Substitutions in a minibinder designed against entericidin EcnAB

The target was bacterial entericidin EcnAB: MKNIILFSLVLTFIFSGCATWKGVKKDSSEAWETTKDTSKKAWKATKDVTNDAYESTKEAIHEATE

The starting design was a 90-residue minibinder: SNEIQITLEEKDKKLEKILKKIRKKFRRKSKKVVKDLEDIAKENNNPPVKIIVKIVEKILKKIGKKLKIIQKIIRKIILKKVKKKLEKQN

A model of the two together, with the target as the first chain:
């Protein structure tokens, strides 16, 4: 029973690497695209919030020095 | 001289109040960014996206701390400049 499970796991790993790589690539490609899109959105949102705080601080400073 | 000091304290209070509002707005917007990304992580059930959410949360907390420090430094510099300007005027 344990030897059969281990054998099945080894075969699954081999097939994933060689025989079914095209199918695995497609699913991985969609996950990668989602990750890239989310990374871009996350970075843009982080920059926007930071720039807003910076510009608001700069504006407050200009008003204080007038 | 006493009149100048009172004016500086009033300007300092107004400036700090505005800077505090900016920090509060930054924290509010930062929480919204994290929440929006958490919603994306739930919708996609994608482990790398969950990691992105944690990284963004840490970065925004660090930026918030730096913003407070930078505002403190700039506030001191500006008050010195305003003091010199007021001494020139009277």
């Amino acid at each position: 029973m344990k030897n059969i499970i281990l054998f099945s796991l080894v075969l699954t790993f081999i097939f994933s690497g060689c025989a079914t790589w095209k199918g695995v690539k497609k699913d991985s490609s969609e996950a990668w695209e989602t990750t890239k899109d989310t990374s871009k959105k996350a970075w843009k949102a982080t920059k926007d919030v930071t720039n807003d705080a910076y510009e608001s601080t700069k504006e407050a400073i200009h008003e204080a020095t007038e | 001289s006493n009149e100048i000091q009172i004016t500086l304290e009033e300007k300092d209070k107004k400036l700090e109040k505005i800077l505090k509002k900016i920090r509060k707005k930054f924290r509010r917007k930062s929480k919204k960014v994290v929440k929006d990304l958490e919603d994306i992580a739930k919708e996609n059930n994608n482990p790398p996206v969950k990691i992105i959410v944690k990284i963004v949360e840490k970065i925004l907390k660090k930026i918030g701390k730096k913003l407070k420090i930078i505002q403190k430094i700039i506030r001191k510099i500006i008050l010195k400049k305003v003091k010199k300007k007021l001494e020139k005027q009277n």

All structures and effects on binding reported here came from computation, not from experiment.

Round 1 changed I to T at position 59, in the binder's second helix, and computed binding stayed about level. I59 had only grazed target T46, and the smaller, more polar threonine made no steady contact, so there was probably little to lose at this position. The starting design remained the reference, the best design so far, from which each variant was made and against which it was compared.

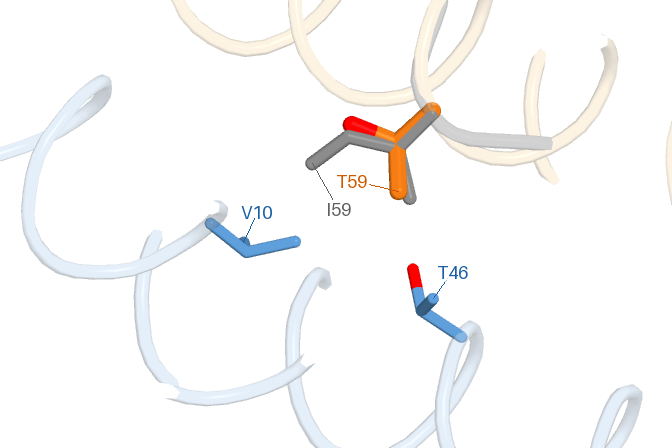
I to T at position 59 is shown with target V10 and T46, the old binder overlaid on the new pose (old side chain gray, new one orange, target residues blue). Each close-up shows one of several predicted models, with close polar atoms joined by dashes; a bond that most other predictions lack is treated as absent in the text.

Round 2 combined I to E at position 40, K to R at position 65, K to S at position 66 and K to R at position 83. The modelled interaction was about as strong as before. In the first helix, I40 had brushed target T38, whereas E40 formed a hydrogen bond to it and a salt bridge with target K41. The other three positions had no steady target contact before or after. Binder K85 lost its hydrogen bond to the backbone of target T65, and the new polar contacts brought no net gain. The reference was unchanged.

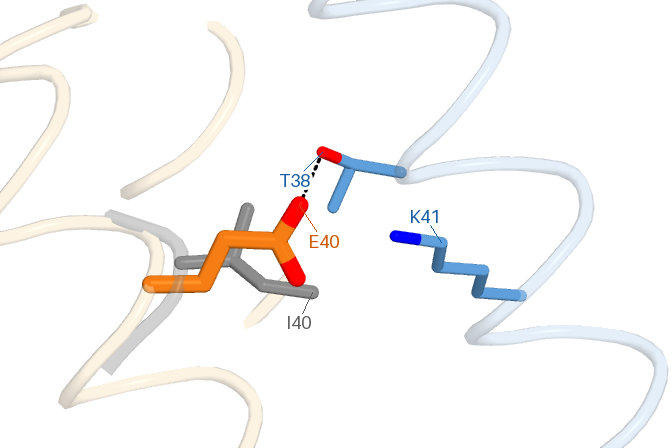
I to E at position 40 is shown with target T38 and K41, the old binder overlaid on the new pose.

Round 3 introduced I to F at position 22, F to M at position 26, Q to E at position 71 and I to L at position 74, and the variant underperformed in silico. In the reference, I22 lay against target A53 and S56, F26 against target V49 and A53, and I74 against target I61, while Q71 hydrogen-bonded to target T57. The variant could not be placed reliably on the target. Reshaping three nonpolar contacts and charging a hydrogen-bonding residue may have spoiled the fit, but no single cause was isolated, and the set was dropped.

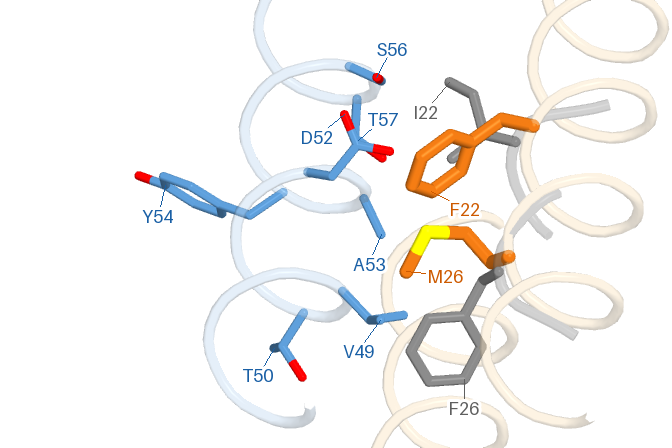
I to F at position 22 and F to M at position 26 are overlaid on the reference pose near target V49, A53, S56 and T57.

Round 4 paired K to E at position 29 with L to R at position 37. Computed binding went down. Binder K29 had rested on target V49 and formed a salt bridge with target D52, and L37 had covered target A42. No dependable pose emerged for the variant. Glutamate would be expected to repel the aspartate, and arginine would bring a charge to a small nonpolar site, so either could have contributed. Neither was kept.

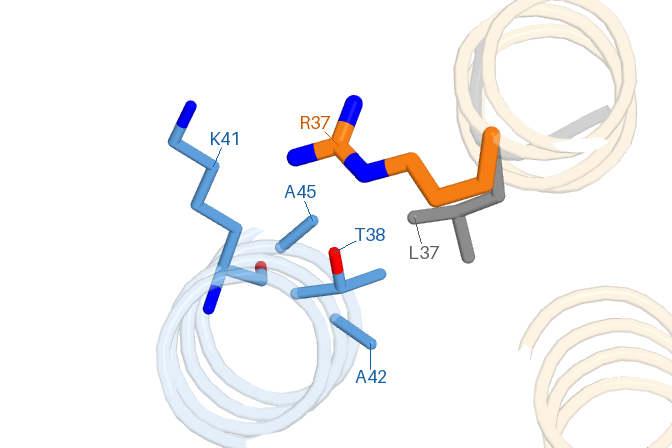
L to R at position 37 is overlaid on the reference pose with target T38, K41, A42 and A45.

Round 5 changed S to H at position 30, N to T at position 46, V to K at position 49 and V to I at position 82. By the model, this variant was less likely to bind. N46, in the binder's loop, had hydrogen-bonded to target T35 and the backbone of target A31, and binder V49 had packed against target T38. Binder S30 and V82 had made only glancing contacts. The variant's placement was uncertain, leaving disrupted loop hydrogen bonds or a lysine in a packing site as possible explanations. The reference stood.

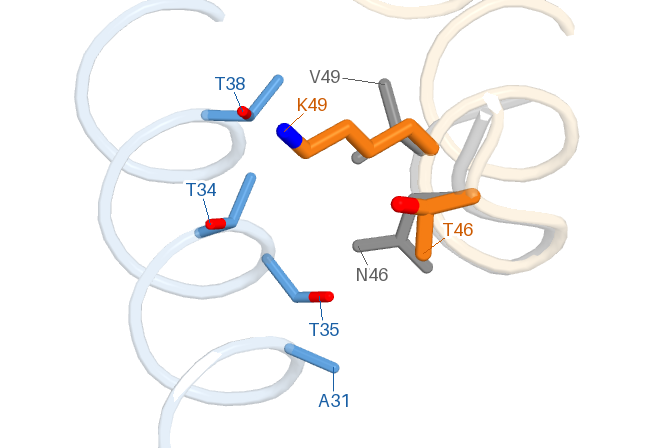
V to K at position 49 and N to T at position 46 are overlaid on the reference pose with target A31, T34, T35 and T38.

Round 6 paired N to H at position 44 with V to T at position 56, and the modelled interaction got stronger. H44 lay against target T34 as the asparagine had, and T56, like the valine, only skimmed target A42 and T46. Binder K85 lost its hydrogen bond to the backbone of target T65. The histidine ring may have offered a broader packing surface, but the contacts did not explain the gain or assign it to either substitution. Both entered the reference.

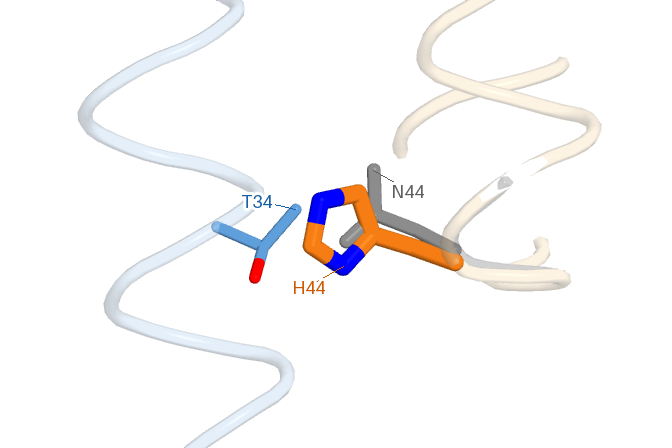
N to H at position 44 is shown with target T34.

Round 7 changed I to V at position 78, and the variant outperformed the reference in silico. Both side chains reached from the second helix to target I61 and T65. Valine keeps isoleucine's branched, nonpolar character with one carbon fewer and may have fitted more easily, although the unchanged contacts offered no direct explanation. V78 was carried forward.

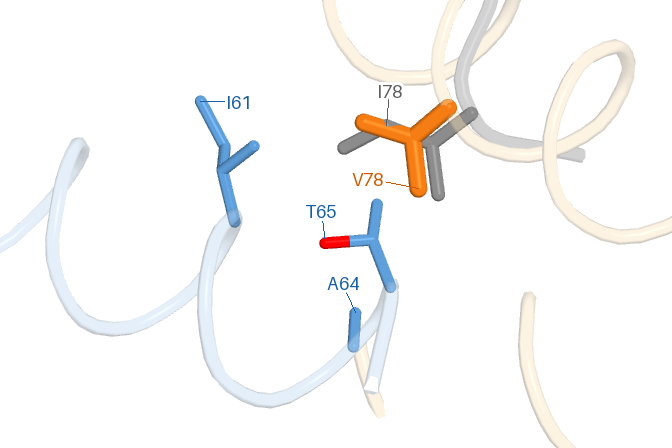
I to V at position 78 is shown with target I61, A64 and T65.

Round 8 tested I to E at position 40 alone. Computed binding fell. I40 had lightly touched target T38 and K41. E40 again formed a salt bridge with that lysine, but lacked the hydrogen bond to target T38 seen in round 2. In neither setting did the salt bridge bring a net benefit, perhaps because it did not repay the cost of stripping water from the charged groups. I40 was retained.

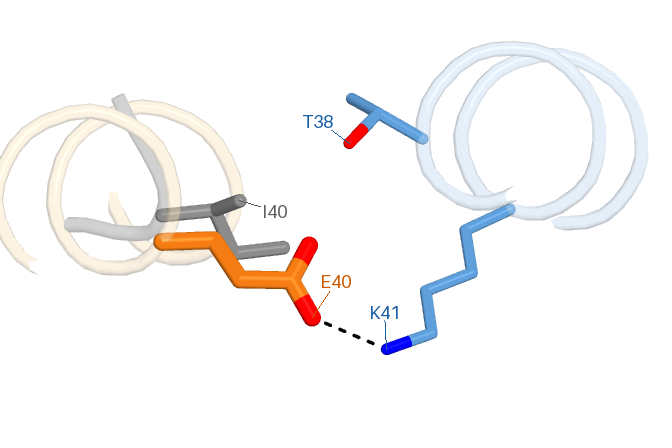
I to E at position 40 is shown with target T38 and K41.

Round 9 combined I to G at position 22 with H to L at position 44, and the modelled interaction became much weaker. I22 had covered target A53 and S56, and H44 had met target T34, but the variant had no trustworthy pose. Glycine removes the packing side chain and tends to destabilize helices, making it a plausible cause, though its effect was not separated from that of the leucine. Both were discarded.

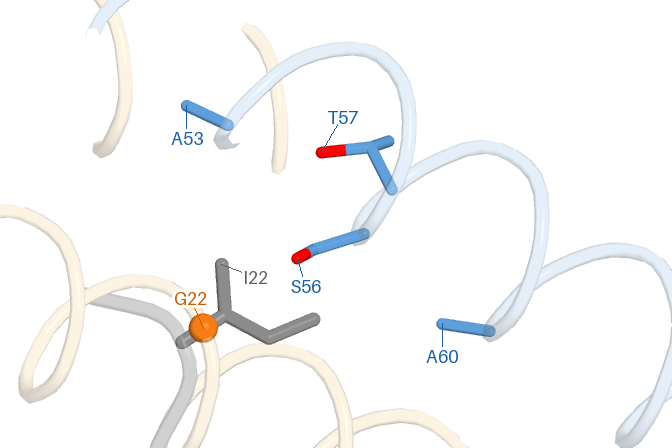
I to G at position 22 is shown with target A53, S56, T57 and A60.

Round 10 introduced I to A at position 18 and K to R at position 25. Computed binding went up. Position 18 stayed in marginal contact with target A60. R25 preserved the lysine's salt bridge with target D52 and added a hydrogen bond to target S56, while binder L67 gained packing against target A53. Arginine's broad guanidinium group can engage two residues a helical turn apart, which may have helped, although it was not tested alone. The pair joined the reference.

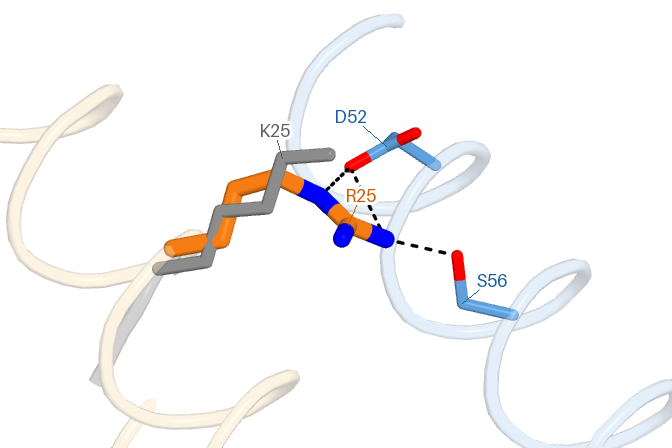
K to R at position 25 is shown with target D52 and S56.

Round 11 changed V to M at position 33 and V to S at position 49, giving a variant that underperformed in silico. M33 kept the contact with target A45. Binder V49 had packed against target T34 and T38, whereas S49 met only the latter, adding a hydrogen bond to it. Binder L37, N46 and T56 gained packing against target K41, T34 and A42, respectively. These additions may not have made up for the lost nonpolar surface at position 49, or the longer methionine may have fitted less well. Neither substitution was adopted.

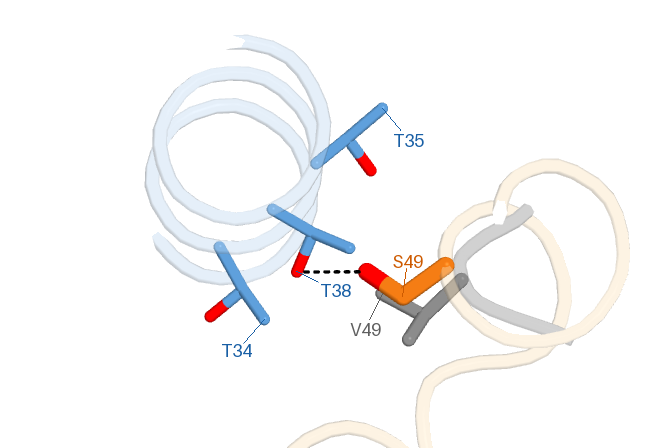
V to S at position 49 is shown with target T34, T35 and T38.

Round 12 combined I to V at position 4, N to L at position 46, K to Y at position 81 and V to L at position 82. The result was more likely to bind, by the model. Binder N46 by then only skirted the target, whereas L46 settled against target A31 and T34. At the other end of the interface, Y81 reached target T65 where the lysine had made no steady contact, and L82 extended the valine's contact with target T65 to include A64. Position 4 stayed out of steady contact. Added packing at both ends probably contributed, and all four substitutions were carried forward.

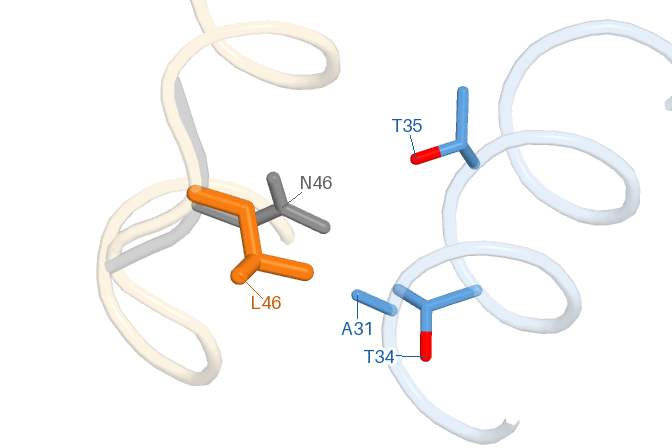
N to L at position 46 is shown with target A31, T34 and T35.

Round 13 paired Q to E at position 5 with K to R at position 11, leaving computed binding essentially unchanged. Position 5 had no steady target contact in either form. K11 had grazed target A64, and R11 hydrogen-bonded to the backbone of target A64 and E66. Such bonds at the end of a chain may be too exposed or mobile to add much. The reference was kept.

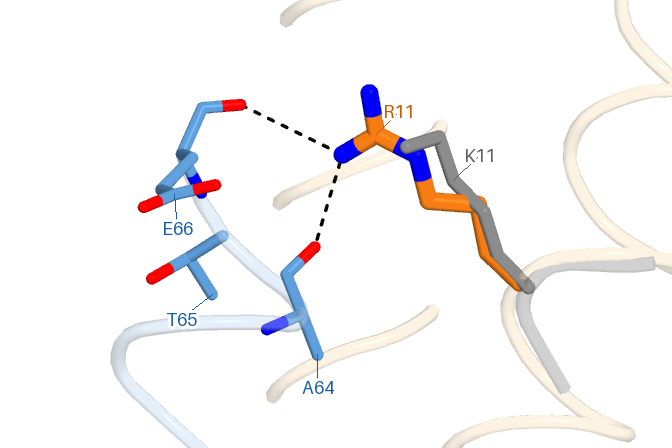
K to R at position 11 is shown with target A64, T65 and E66.

Round 14 introduced L to Y at position 37, H to N at position 44, L to K at position 67 and Q to K at position 71. Computed binding dropped sharply. Binder L37, H44 and L67 had lain against target A42, T34 and A53, respectively, and Q71 had hydrogen-bonded to target T57. The variant could not be positioned with confidence. A bulky ring and two lysines facing uncharged residues may have disturbed the fit, and the set also undid part of round 6. It was not retained.

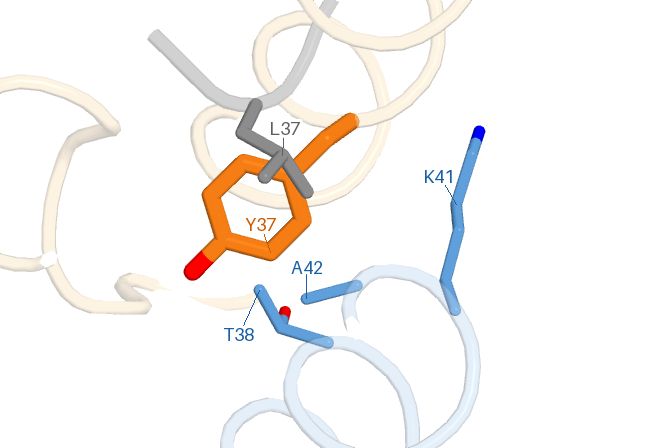
L to Y at position 37 is overlaid on the reference pose with target T38, K41 and A42.

Round 15 changed L to M at position 19 and G to A at position 64, and the variant performed on a par with the reference in silico. L19 had brushed target T57 and A60, and M19 brushed only the former. Binder position 64 made no steady contact either way, and L82 lost its packing against target A64. These conservative changes appeared too peripheral to matter, and the reference stayed as it was.

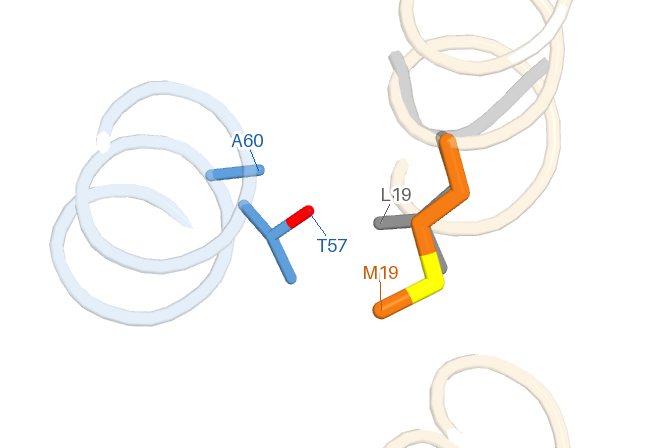
L to M at position 19 is shown with target T57 and A60.

Round 16 combined L to W at position 19, V to A at position 49, T to L at position 56 and I to F at position 74. The modelled interaction was far weaker. W19 and F74 both packed against target T57 and I61, W19 also hydrogen-bonded to the backbone of target T57, and L56 met target A42. However, A49 scarcely reached target T38, and binder L15, P48 and I52 lost packing against target A64, T35 and T38, respectively. The larger side chains may have pushed the target away from its other contacts while the alanine left a gap. None was kept.

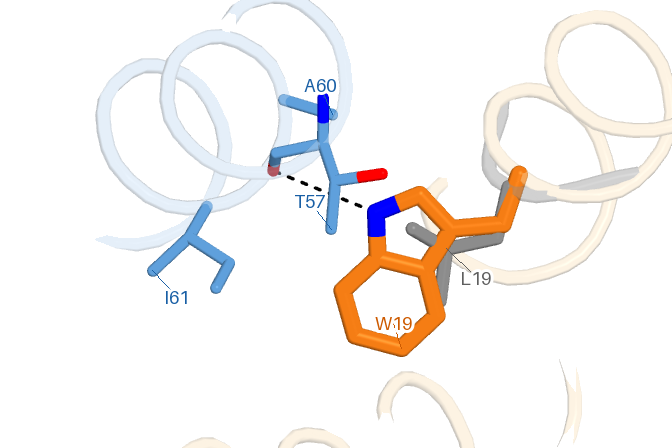
L to W at position 19 is shown with target T57, A60 and I61, the old binder overlaid on the new pose.

Round 17 paired K to R at position 11 with P to S at position 48. By the model, binding was about as likely as before. R11 again turned a glancing contact into hydrogen bonds with the backbone of target A64 and E66. S48 kept the proline's packing against target T35 and added a hydrogen bond to it. These bonds may simply have replaced ones made with water, and the reference did not change.

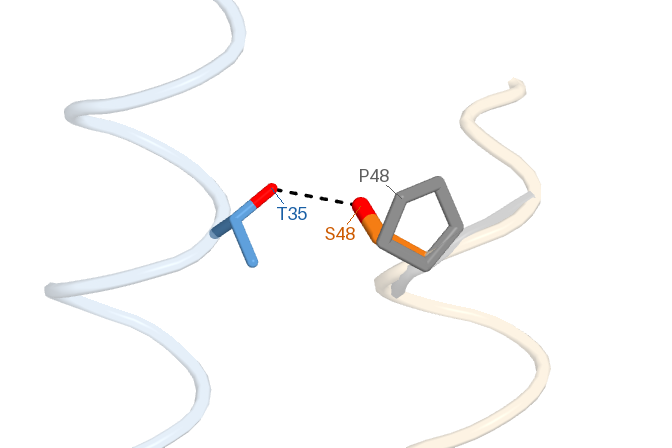
P to S at position 48 is shown with target T35.

Round 18 tested P to S at position 48 alone, and computed binding held steady. The serine again packed against target T35, as proline had, and hydrogen-bonded to it. Together with round 13, this suggested that the two substitutions of round 17 were each roughly neutral and had not cancelled one another. P48 was retained.

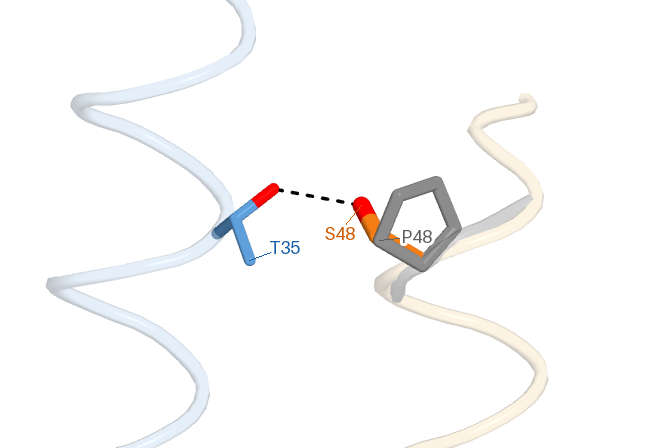
The single substitution of P to S at position 48 is shown with target T35.

The best design overall was the one from round 12: SNEVQITLEEKDKKLEKALKKIRKRFRRKSKKVVKDLEDIAKEHNLPPVKIIVKITEKILKKIGKKLKIIQKIIRKIVLKYLKKKLEKQN

It differed from the starting design by V4, A18, R25, H44, L46, T56, V78, Y81 and L82. Its modelled interaction was far stronger than at the start, and its interface was predicted with confidence.

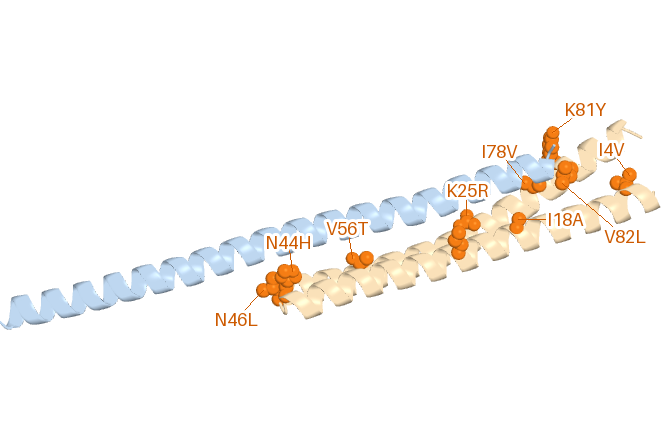
The whole final complex is shown with the target in pale blue, the binder in pale orange and the side chains that differ from the start as orange spheres.

The predictions favored a long, mostly nonpolar two-helix face laid along the target's alanine- and threonine-rich helical surface from A31 to T65. Binder H44, L46, P48, V49 and I52 covered target A31 to S39. Binder I22, F26, V33, L37, I40, L60 and L67 supplied hydrophobic packing through the middle, and L15, I74, V78, Y81 and L82 enclosed target A60 to T65. Medium-sized aliphatic side chains suited most of these sites, with valine preferred to isoleucine at position 78, the only gain traced to a single substitution. The favored polar contacts were basic side chains at binder positions 25 and 29 opposite target D52, with R25 also reaching target S56, and a neutral hydrogen-bonding Q71 opposite target T57.

The predictions disfavored glutamate alone at position 40. They also disfavored combinations that put new charges in packing sites, placed an acid opposite target D52, shrank binder position 22 or 49, or crowded large aromatic rings around target T57 and I61. Extra hydrogen bonds from binder positions 11 and 48 were tolerated but did not raise computed binding.